Designing an antibody Fv against formate dehydrogenase

The target was formate dehydrogenase from unclassified Porticoccaceae, or possibly one domain of it: MSESKLQRLVDMINQIALNMSANGGEQMVADQVAQHLEKFWAPPMKALITQQPLGVDIGLTPIAQIAVQSLLKIQQAKLD

The starting antibody, with heavy (H:) and light (L:) chains each numbered sequentially, was: VH: EVQLVQSGAEVKKPGASVKVSCKASGYSFTEYFIYWVRQAPGQGLEWIGEIFPYFEVTNFNEKFKSRATLTVDTSTSTAYLELSSLRSEDTAVYYCARKPFRSYWGQGTLVTVSS VL: DIQMTQSPSSLSASVGDRVTITCKASQNIGSQLAWFQQKPGKAPKGLIRSASTLQSGVPSRFSGSGSGTDFTLTISSLQPEDFATYYCQQGYIYPLTFGQGTKVEIK

Computed backbone of the complex, before any changes:
Amino acid sequence: MSESKLQRLVDMINQIALNMSANGGEQMVADQVAQHLEKFWAPPMKALITQQPLGVDIGLTPIAQIAVQSLLKIQQAKLD
Amino acid sequence: EVQLVQSGAEVKKPGASVKVSCKASGYSFTEYFIYWVRQAPGQGLEWIGEIFPYFEVTNFNEKFKSRATLTVDTSTSTAYLELSSLRSEDTAVYYCARKPFRSYWGQGTLVTVSS
Amino acid sequence: DIQMTQSPSSLSASVGDRVTITCKASQNIGSQLAWFQQKPGKAPKGLIRSASTLQSGVPSRFSGSGSGTDFTLTISSLQPEDFATYYCQQGYIYPLTFGQGTKVEIK
């Protein structure tokens, strides 16, 4: 039994978001999660998670979803 | 400059397989999805599927899932589409493309399936 | 699957005309809509992403608008090089799907 590489990344982000959830409001926590991913995740990991179609539910929690969208904006700015 | 260069035209008989290559240059190959689209003569565009090279994550149009295989060779920055059990309706120009953000396309590969 | 329906299927216009092409999605796709231009014998070229964001190097006479199910590509002043077929594509859910195309002919 193996999990997909995408699902592994989703599980990691959800756990990171859970660990930070006491830090403040939803947007503040999401921004902290996004900064963590930007700083510590390898480029392909960030690319895969931010390049998913918005209508596909990959299992991100609400805070994790906001964090991924914040990370996408960071990745977008680097390409422009 | 970003380029996607595809292999040359193919002529195949029904029941055969074809493997189209797409060599990428000018960007970090492993960090972007490559998707495959085909266009039958005089027709519109049809999405076949996509692959994320670093992790080899794939997504397919269910119509093609049983017959299509997407692979990559990261050492040569090349993506491959293999389509098996060819039929005459598979006659089309096959394109690879990179996403997201900026859209880059290969020049297309004509695959003709005829008896 | 999300069906993408373009209107019109073809049109004929003069240089300088304002041209409007519409694309309707069979369900809400947010703003996850791209527009492509394809000239005969050539690969498609990206024009617009995310419904309204112009791709780099695309002339400013092209613009996109809409969200939800109804989307529009506008060419504010048609030029001779704009003779092409235009496709919309939704990127919201799998499978990714294209409209049937709109052929623009210059009179």

All structures and outcomes described here were predicted by computation, and none was measured in the lab.

The first candidate put methionine in place of H:Phe52, which touched the target's Pro44, Ala47 and Leu48, and leucine in place of L:Tyr92, which lay against target loop residues Leu54 and Gly55. It ranked far worse than the starting sequence. Methionine lost Ala47, while leucine kept the loop contacts, including a backbone hydrogen bond to Gly55. Losing either aromatic ring may have cost more than a new salt bridge between L:Arg49 and target Asp80 repaid.

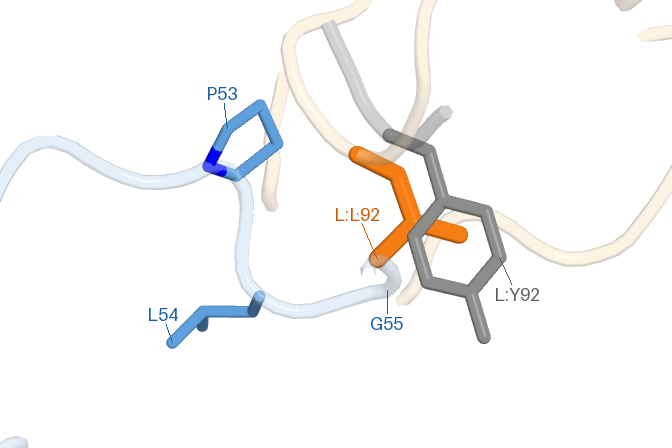
Leucine in place of L:Tyr92 near target Pro53, Leu54 and Gly55, with the old side chain gray, the new one orange and the target blue. Each close-up shows one of several predicted models, with close polar atoms joined by dashes; the discussion ignores those that don't recur across predictions.

Next came glutamate in place of H:Tyr54, which rested on target Pro44, and glutamine in place of L:Tyr92, beside the target loop. The pair ranked far worse, and the antibody could not be placed reliably. Polar side chains probably suited these nonpolar surfaces poorly.

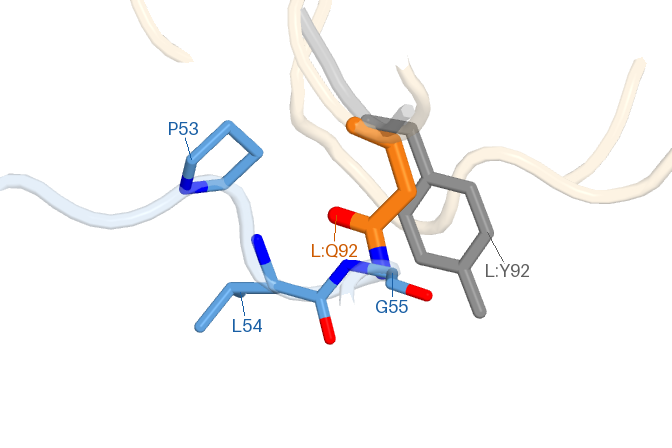
Glutamine in place of L:Tyr92, overlaid on the parent's pose near target Pro53, Leu54 and Gly55.

Leucine in place of H:Phe101, which met Leu72, Gln76 and Leu79 on a target helix, was combined with threonine in place of L:Tyr92. This candidate ranked worse. Leucine fell short of Leu72, and threonine kept only the backbone bond to target Gly55. The L:Arg49 salt bridge appeared again but apparently could not offset the thinner packing.

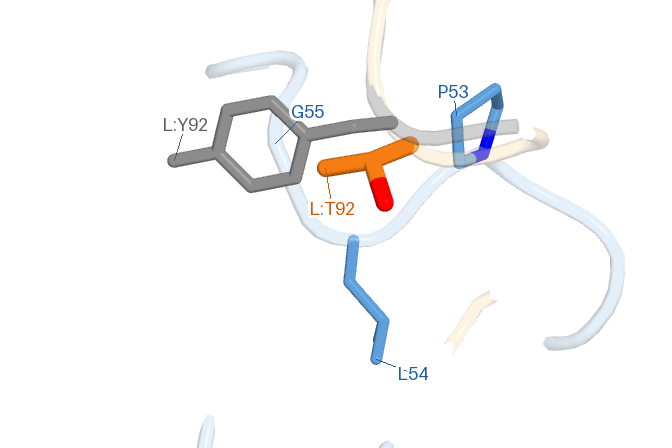
Threonine in place of L:Tyr92, beside target Pro53, Leu54 and Gly55.

A single substitution put phenylalanine in place of L:Tyr94, which sat against target Pro53 and Val56. It ranked better and became the parent sequence. The ring kept the same partners, so the gain may have come from removing a hydroxyl that was costly to bury beside nonpolar residues.

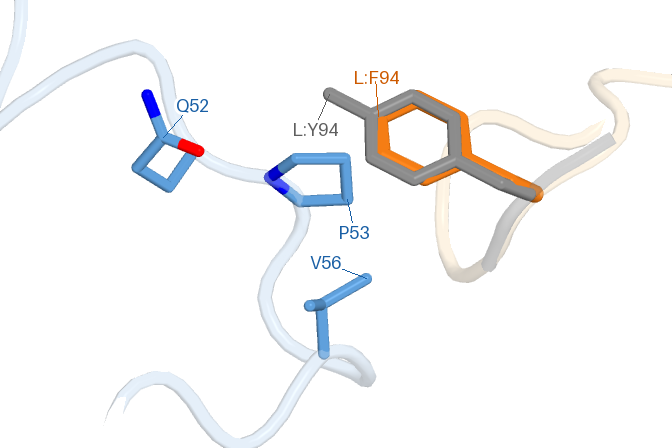
Phenylalanine in place of L:Tyr94, with target Gln52, Pro53 and Val56.

The following candidate carried leucine in place of H:Phe55, which spanned target Lys5, Pro44, Met45 and Leu48, and arginine in place of L:Tyr92 at the target loop. It ranked far worse and gave no dependable model of the complex. A smaller side chain on the helical patch, a charge beside target Leu54, or both could have been responsible.

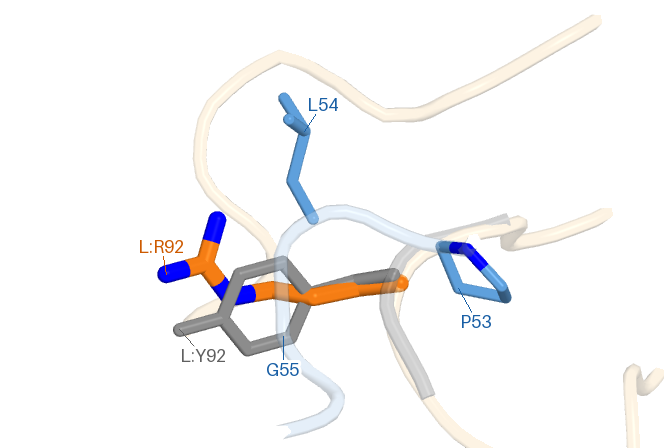
Arginine in place of L:Tyr92, near target Pro53, Leu54 and Gly55.

Glutamine in place of L:Gly91, which only grazed target Pro53, arrived with threonine in place of L:Ile93, which touched target Gly55. The result ranked better, and both substitutions were carried forward. The contacts were essentially unchanged, so they neither explained the gain nor showed which substitution produced it.

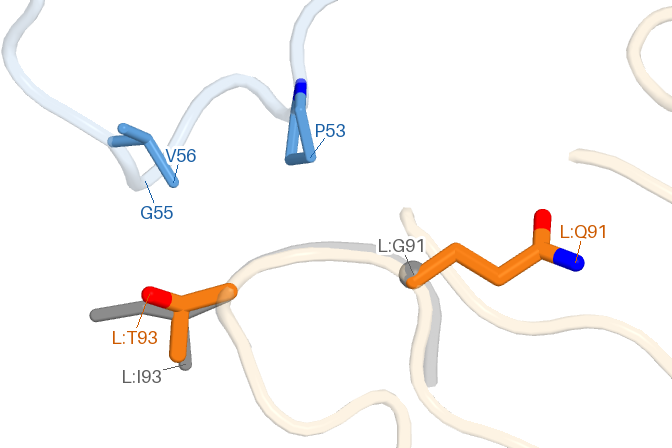
Threonine in place of L:Ile93 and glutamine in place of L:Gly91, with target Pro53, Gly55 and Val56.

In the heavy chain, glutamine went in place of H:Phe33, a neighbor of target Leu48 and Gln51, and tryptophan in place of H:Phe101, on target Leu72, Gln76 and Leu79. Together they ranked worse. Tryptophan held the same partners, but glutamine lost Leu48 and scarcely reached Gln51. Uncovering that leucine was a plausible cost, though the bulkier tryptophan may also have contributed.

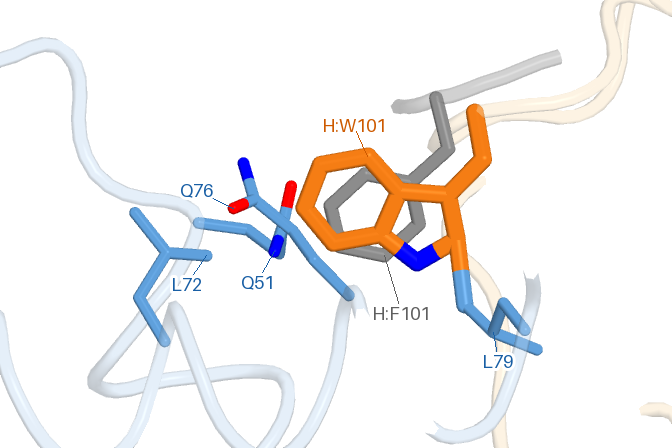
Tryptophan in place of H:Phe101, among target Gln51, Leu72, Gln76 and Leu79.

Arginine was then tried in place of L:Gly30, which had no consistent contact with the target. The ranking stayed about the same, and the parent sequence was retained. Arginine reached target Leu54 while L:Thr93 slipped off target Gly55, perhaps an even trade.

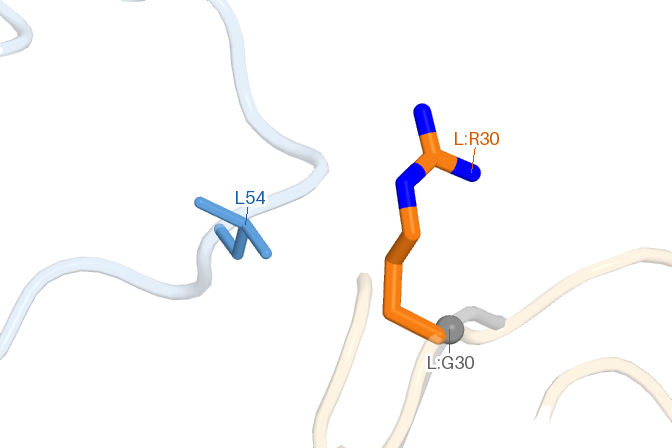
Arginine in place of L:Gly30, next to target Leu54.

Arginine in place of L:Gly30 returned alongside leucine in place of H:Phe52, the ring on target Pro44, Ala47 and Leu48. This combination ranked better and became the parent sequence. Arginine again met target Leu54, and leucine kept only Leu48. Elsewhere H:Phe101 gained target Gln75 and the framework residue L:Arg49 gained target Gln76, while H:Glu31 lost its backbone bond to target Gln51 and L:Thr93 eased off target Gly55. Since arginine alone had made little difference, leucine appeared decisive, at least in its company. The smaller side chain may have let the antibody settle toward the helix bearing Gln75 and Gln76.

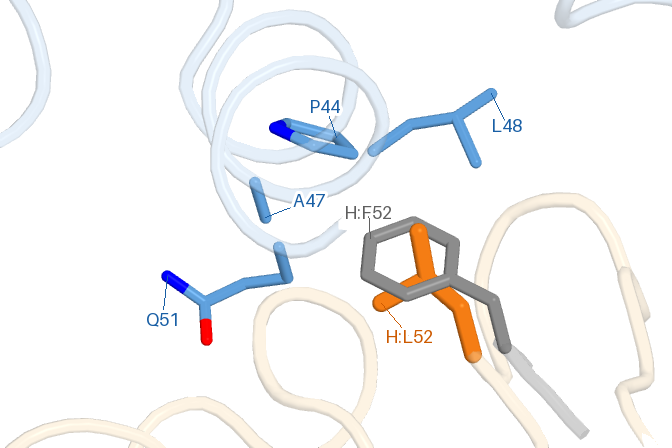
Leucine in place of H:Phe52, with target Pro44, Ala47, Leu48 and Gln51.

Another candidate paired leucine in place of H:Phe55, on the patch around target Met45, with tryptophan in place of L:Tyr92, on target Leu54 and Gly55. It ranked worse. Tryptophan preserved the loop contacts, whereas leucine lost Met45 and exchanged packing against target Lys5 for a backbone hydrogen bond. L:Arg30 and L:Arg49 also lost their contacts, and new backbone bonds to target Gln51 seemingly did not make up the difference.

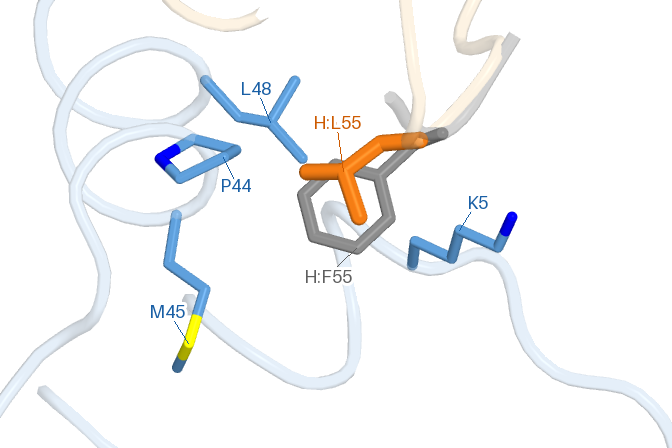
Leucine in place of H:Phe55, facing target Lys5, Pro44, Met45 and Leu48.

Valine in place of L:Tyr92, against target Leu54 and Gly55, was tested alone and ranked worse. Valine kept Leu54 and the backbone bond but no longer packed against Gly55, and L:Arg30 came away from Leu54. A short, branched side chain probably covered too little of the loop.

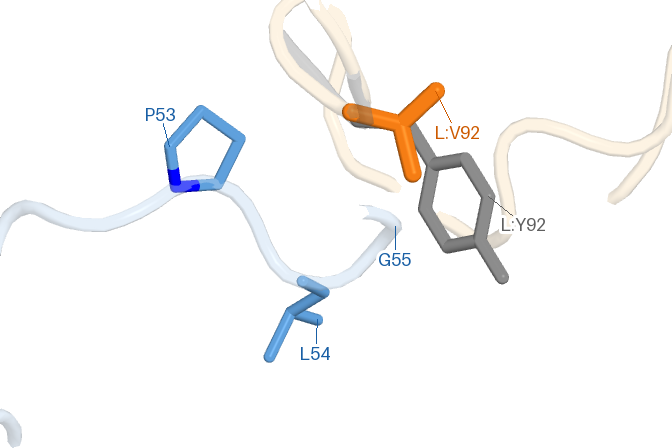
Valine in place of L:Tyr92, by target Pro53, Leu54 and Gly55.

With tryptophan in place of H:Glu31, which lay on target Pro43 and Pro44, the candidate ranked about level with the parent sequence and was not kept. Tryptophan touched the same prolines, suggesting that the position needed neither the negative charge nor extra bulk.

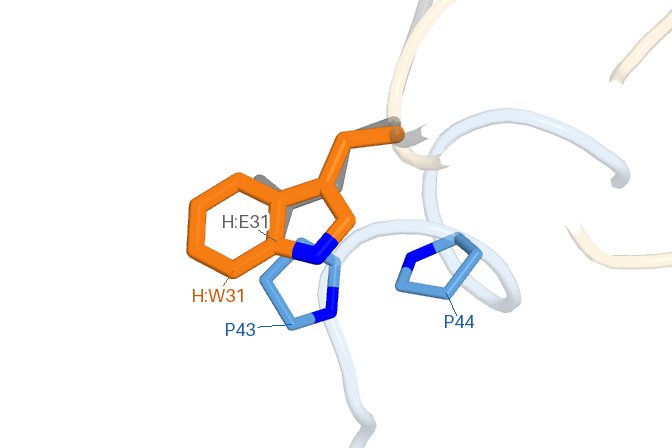
Tryptophan in place of H:Glu31, over target Pro43 and Pro44.

Alanine in place of L:Tyr92, on target Leu54 and Gly55, was also tested alone. It ranked far worse. Only the backbone bond survived at that position, and L:Arg30 again lost Leu54. Read alongside valine, this suggested that the penalty grew as side-chain coverage of the loop shrank.

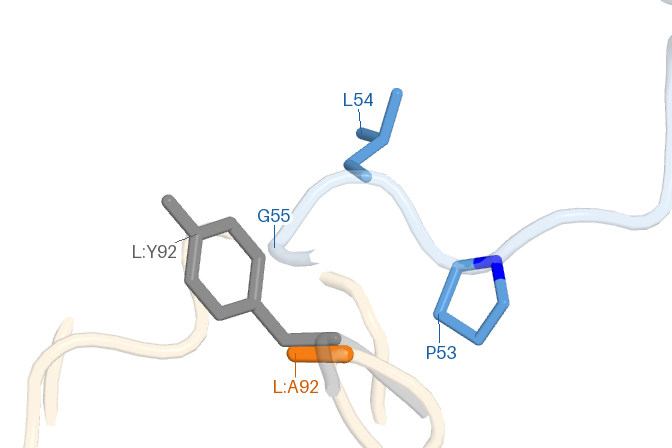
Alanine in place of L:Tyr92, with target Pro53, Leu54 and Gly55.

Tyrosine in place of H:Pro100, which contacted target Gln51, was joined by leucine in place of L:Arg30, which contacted target Leu54. The two ranked worse. Tyrosine found no additional partner, leucine hardly reached Leu54, and L:Arg49 left target Gln76. Losing proline's rigidity or arginine's length may have mattered.

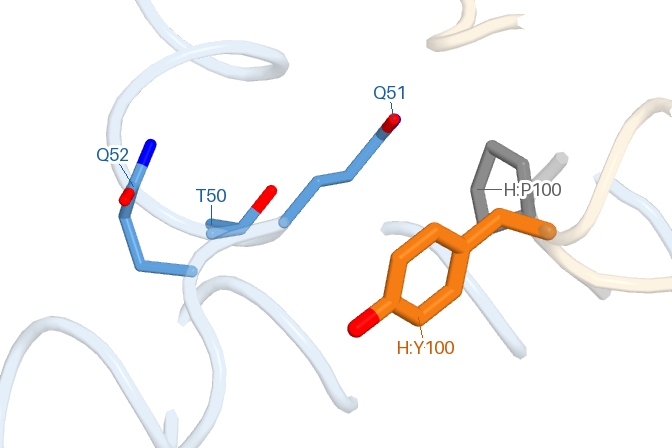
Tyrosine in place of H:Pro100, near target Thr50, Gln51 and Gln52.

Then came leucine in place of H:Tyr54, on target Pro44, and tyrosine in place of L:Thr93, which lightly brushed target Pro53, Gly55 and Val56. This candidate ranked far worse. Leucine still touched Pro44, and tyrosine now pressed against Gly55 and Val56, so the contacts did not account for the drop.

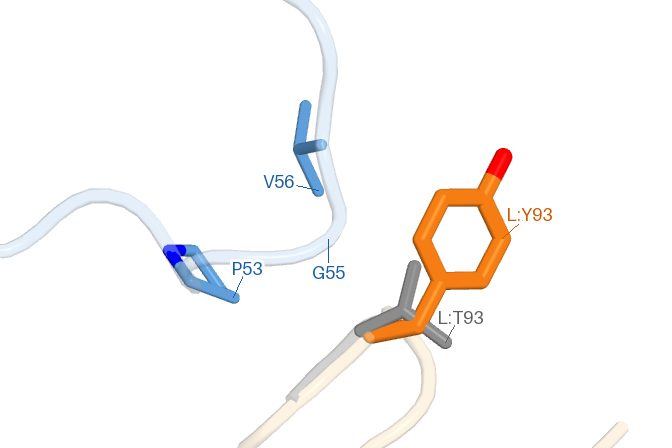
Tyrosine in place of L:Thr93, beside target Pro53, Gly55 and Val56.

Lysine in place of H:Phe55, which covered target Lys5, Pro44, Met45 and Leu48, was paired with aspartate in place of L:Phe94, on target Pro53 and Val56. The result ranked far worse, with no trustworthy binding arrangement. Charges would be costly to bury on either patch, and the new lysine may also have been repelled by Lys5.

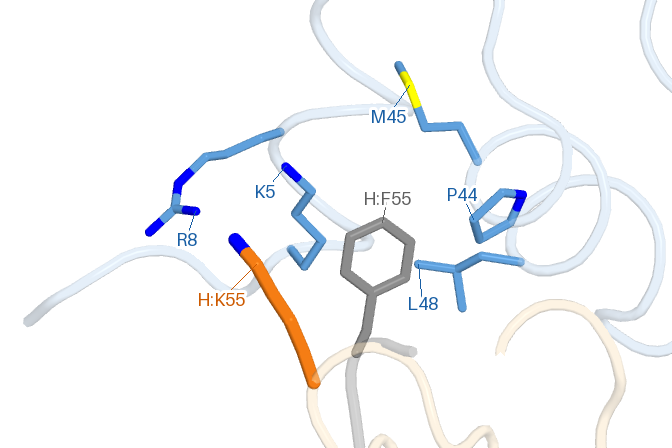
Lysine in place of H:Phe55, overlaid on the parent's pose with target Lys5, Arg8, Pro44, Met45 and Leu48.

Glycine in place of H:Glu31, on target Pro43 and Pro44, accompanied isoleucine in place of H:Leu52, on target Leu48. The candidate ranked far worse, and its position on the target was uncertain. Glycine may have removed packing and loosened its loop, or isoleucine's branch near the backbone may have fitted badly.

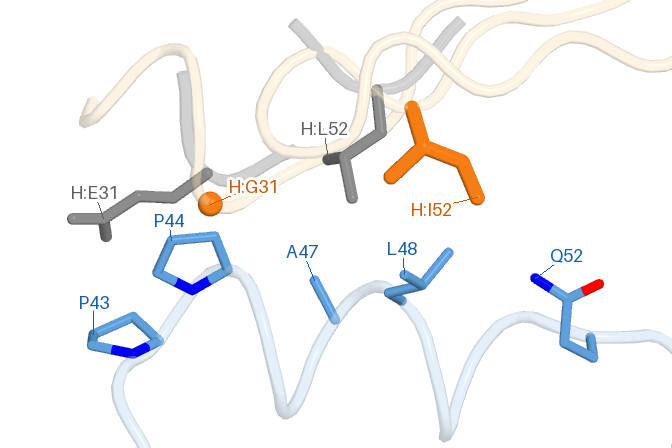
Isoleucine in place of H:Leu52 and glycine in place of H:Glu31, overlaid on the parent's pose with target Pro43, Pro44, Ala47, Leu48 and Gln52.

The best design was the ninth candidate, carrying H:Leu52, L:Arg30, L:Gln91, L:Thr93 and L:Phe94. It ranked far better than the start, and its interface was predicted with confidence.

Its sequence was: VH: EVQLVQSGAEVKKPGASVKVSCKASGYSFTEYFIYWVRQAPGQGLEWIGEILPYFEVTNFNEKFKSRATLTVDTSTSTAYLELSSLRSEDTAVYYCARKPFRSYWGQGTLVTVSS VL: DIQMTQSPSSLSASVGDRVTITCKASQNIRSQLAWFQQKPGKAPKGLIRSASTLQSGVPSRFSGSGSGTDFTLTISSLQPEDFATYYCQQQYTFPLTFGQGTKVEIK

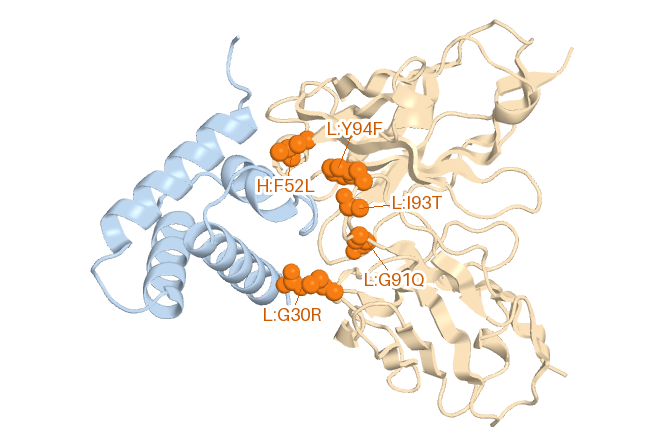
The whole final complex, with the target pale blue, the antibody pale orange and the side chains that differ from the start as orange spheres.

Overall, the predictions favored nonpolar, mostly aromatic coverage of this target. H:Phe33, H:Tyr54 and H:Phe55 covered the helical surface from target Pro44 to Gln51, with the smaller H:Leu52 and H:Val57 on target Leu48 and H:Pro100 on Gln51. H:Phe101 lay along the target helix from Leu72 to Leu79, joined by L:Arg49. On the target loop from Pro53 to Val56, the clearest preferences were the full ring of L:Tyr92 and the hydroxyl-free ring of L:Phe94, with L:Arg30 and L:Gln32 also touching Leu54 and the pair L:Gln91 and L:Thr93 nearby. H:Glu31 could give way to tryptophan with little effect.

The predictions disfavored shrinking L:Tyr92, even when its backbone hydrogen bond survived. They also went against polar or charged replacements for the interface rings, although that evidence came from paired substitutions. Extra hydrogen bonds or a salt bridge elsewhere did not rescue candidates that had given up aromatic packing.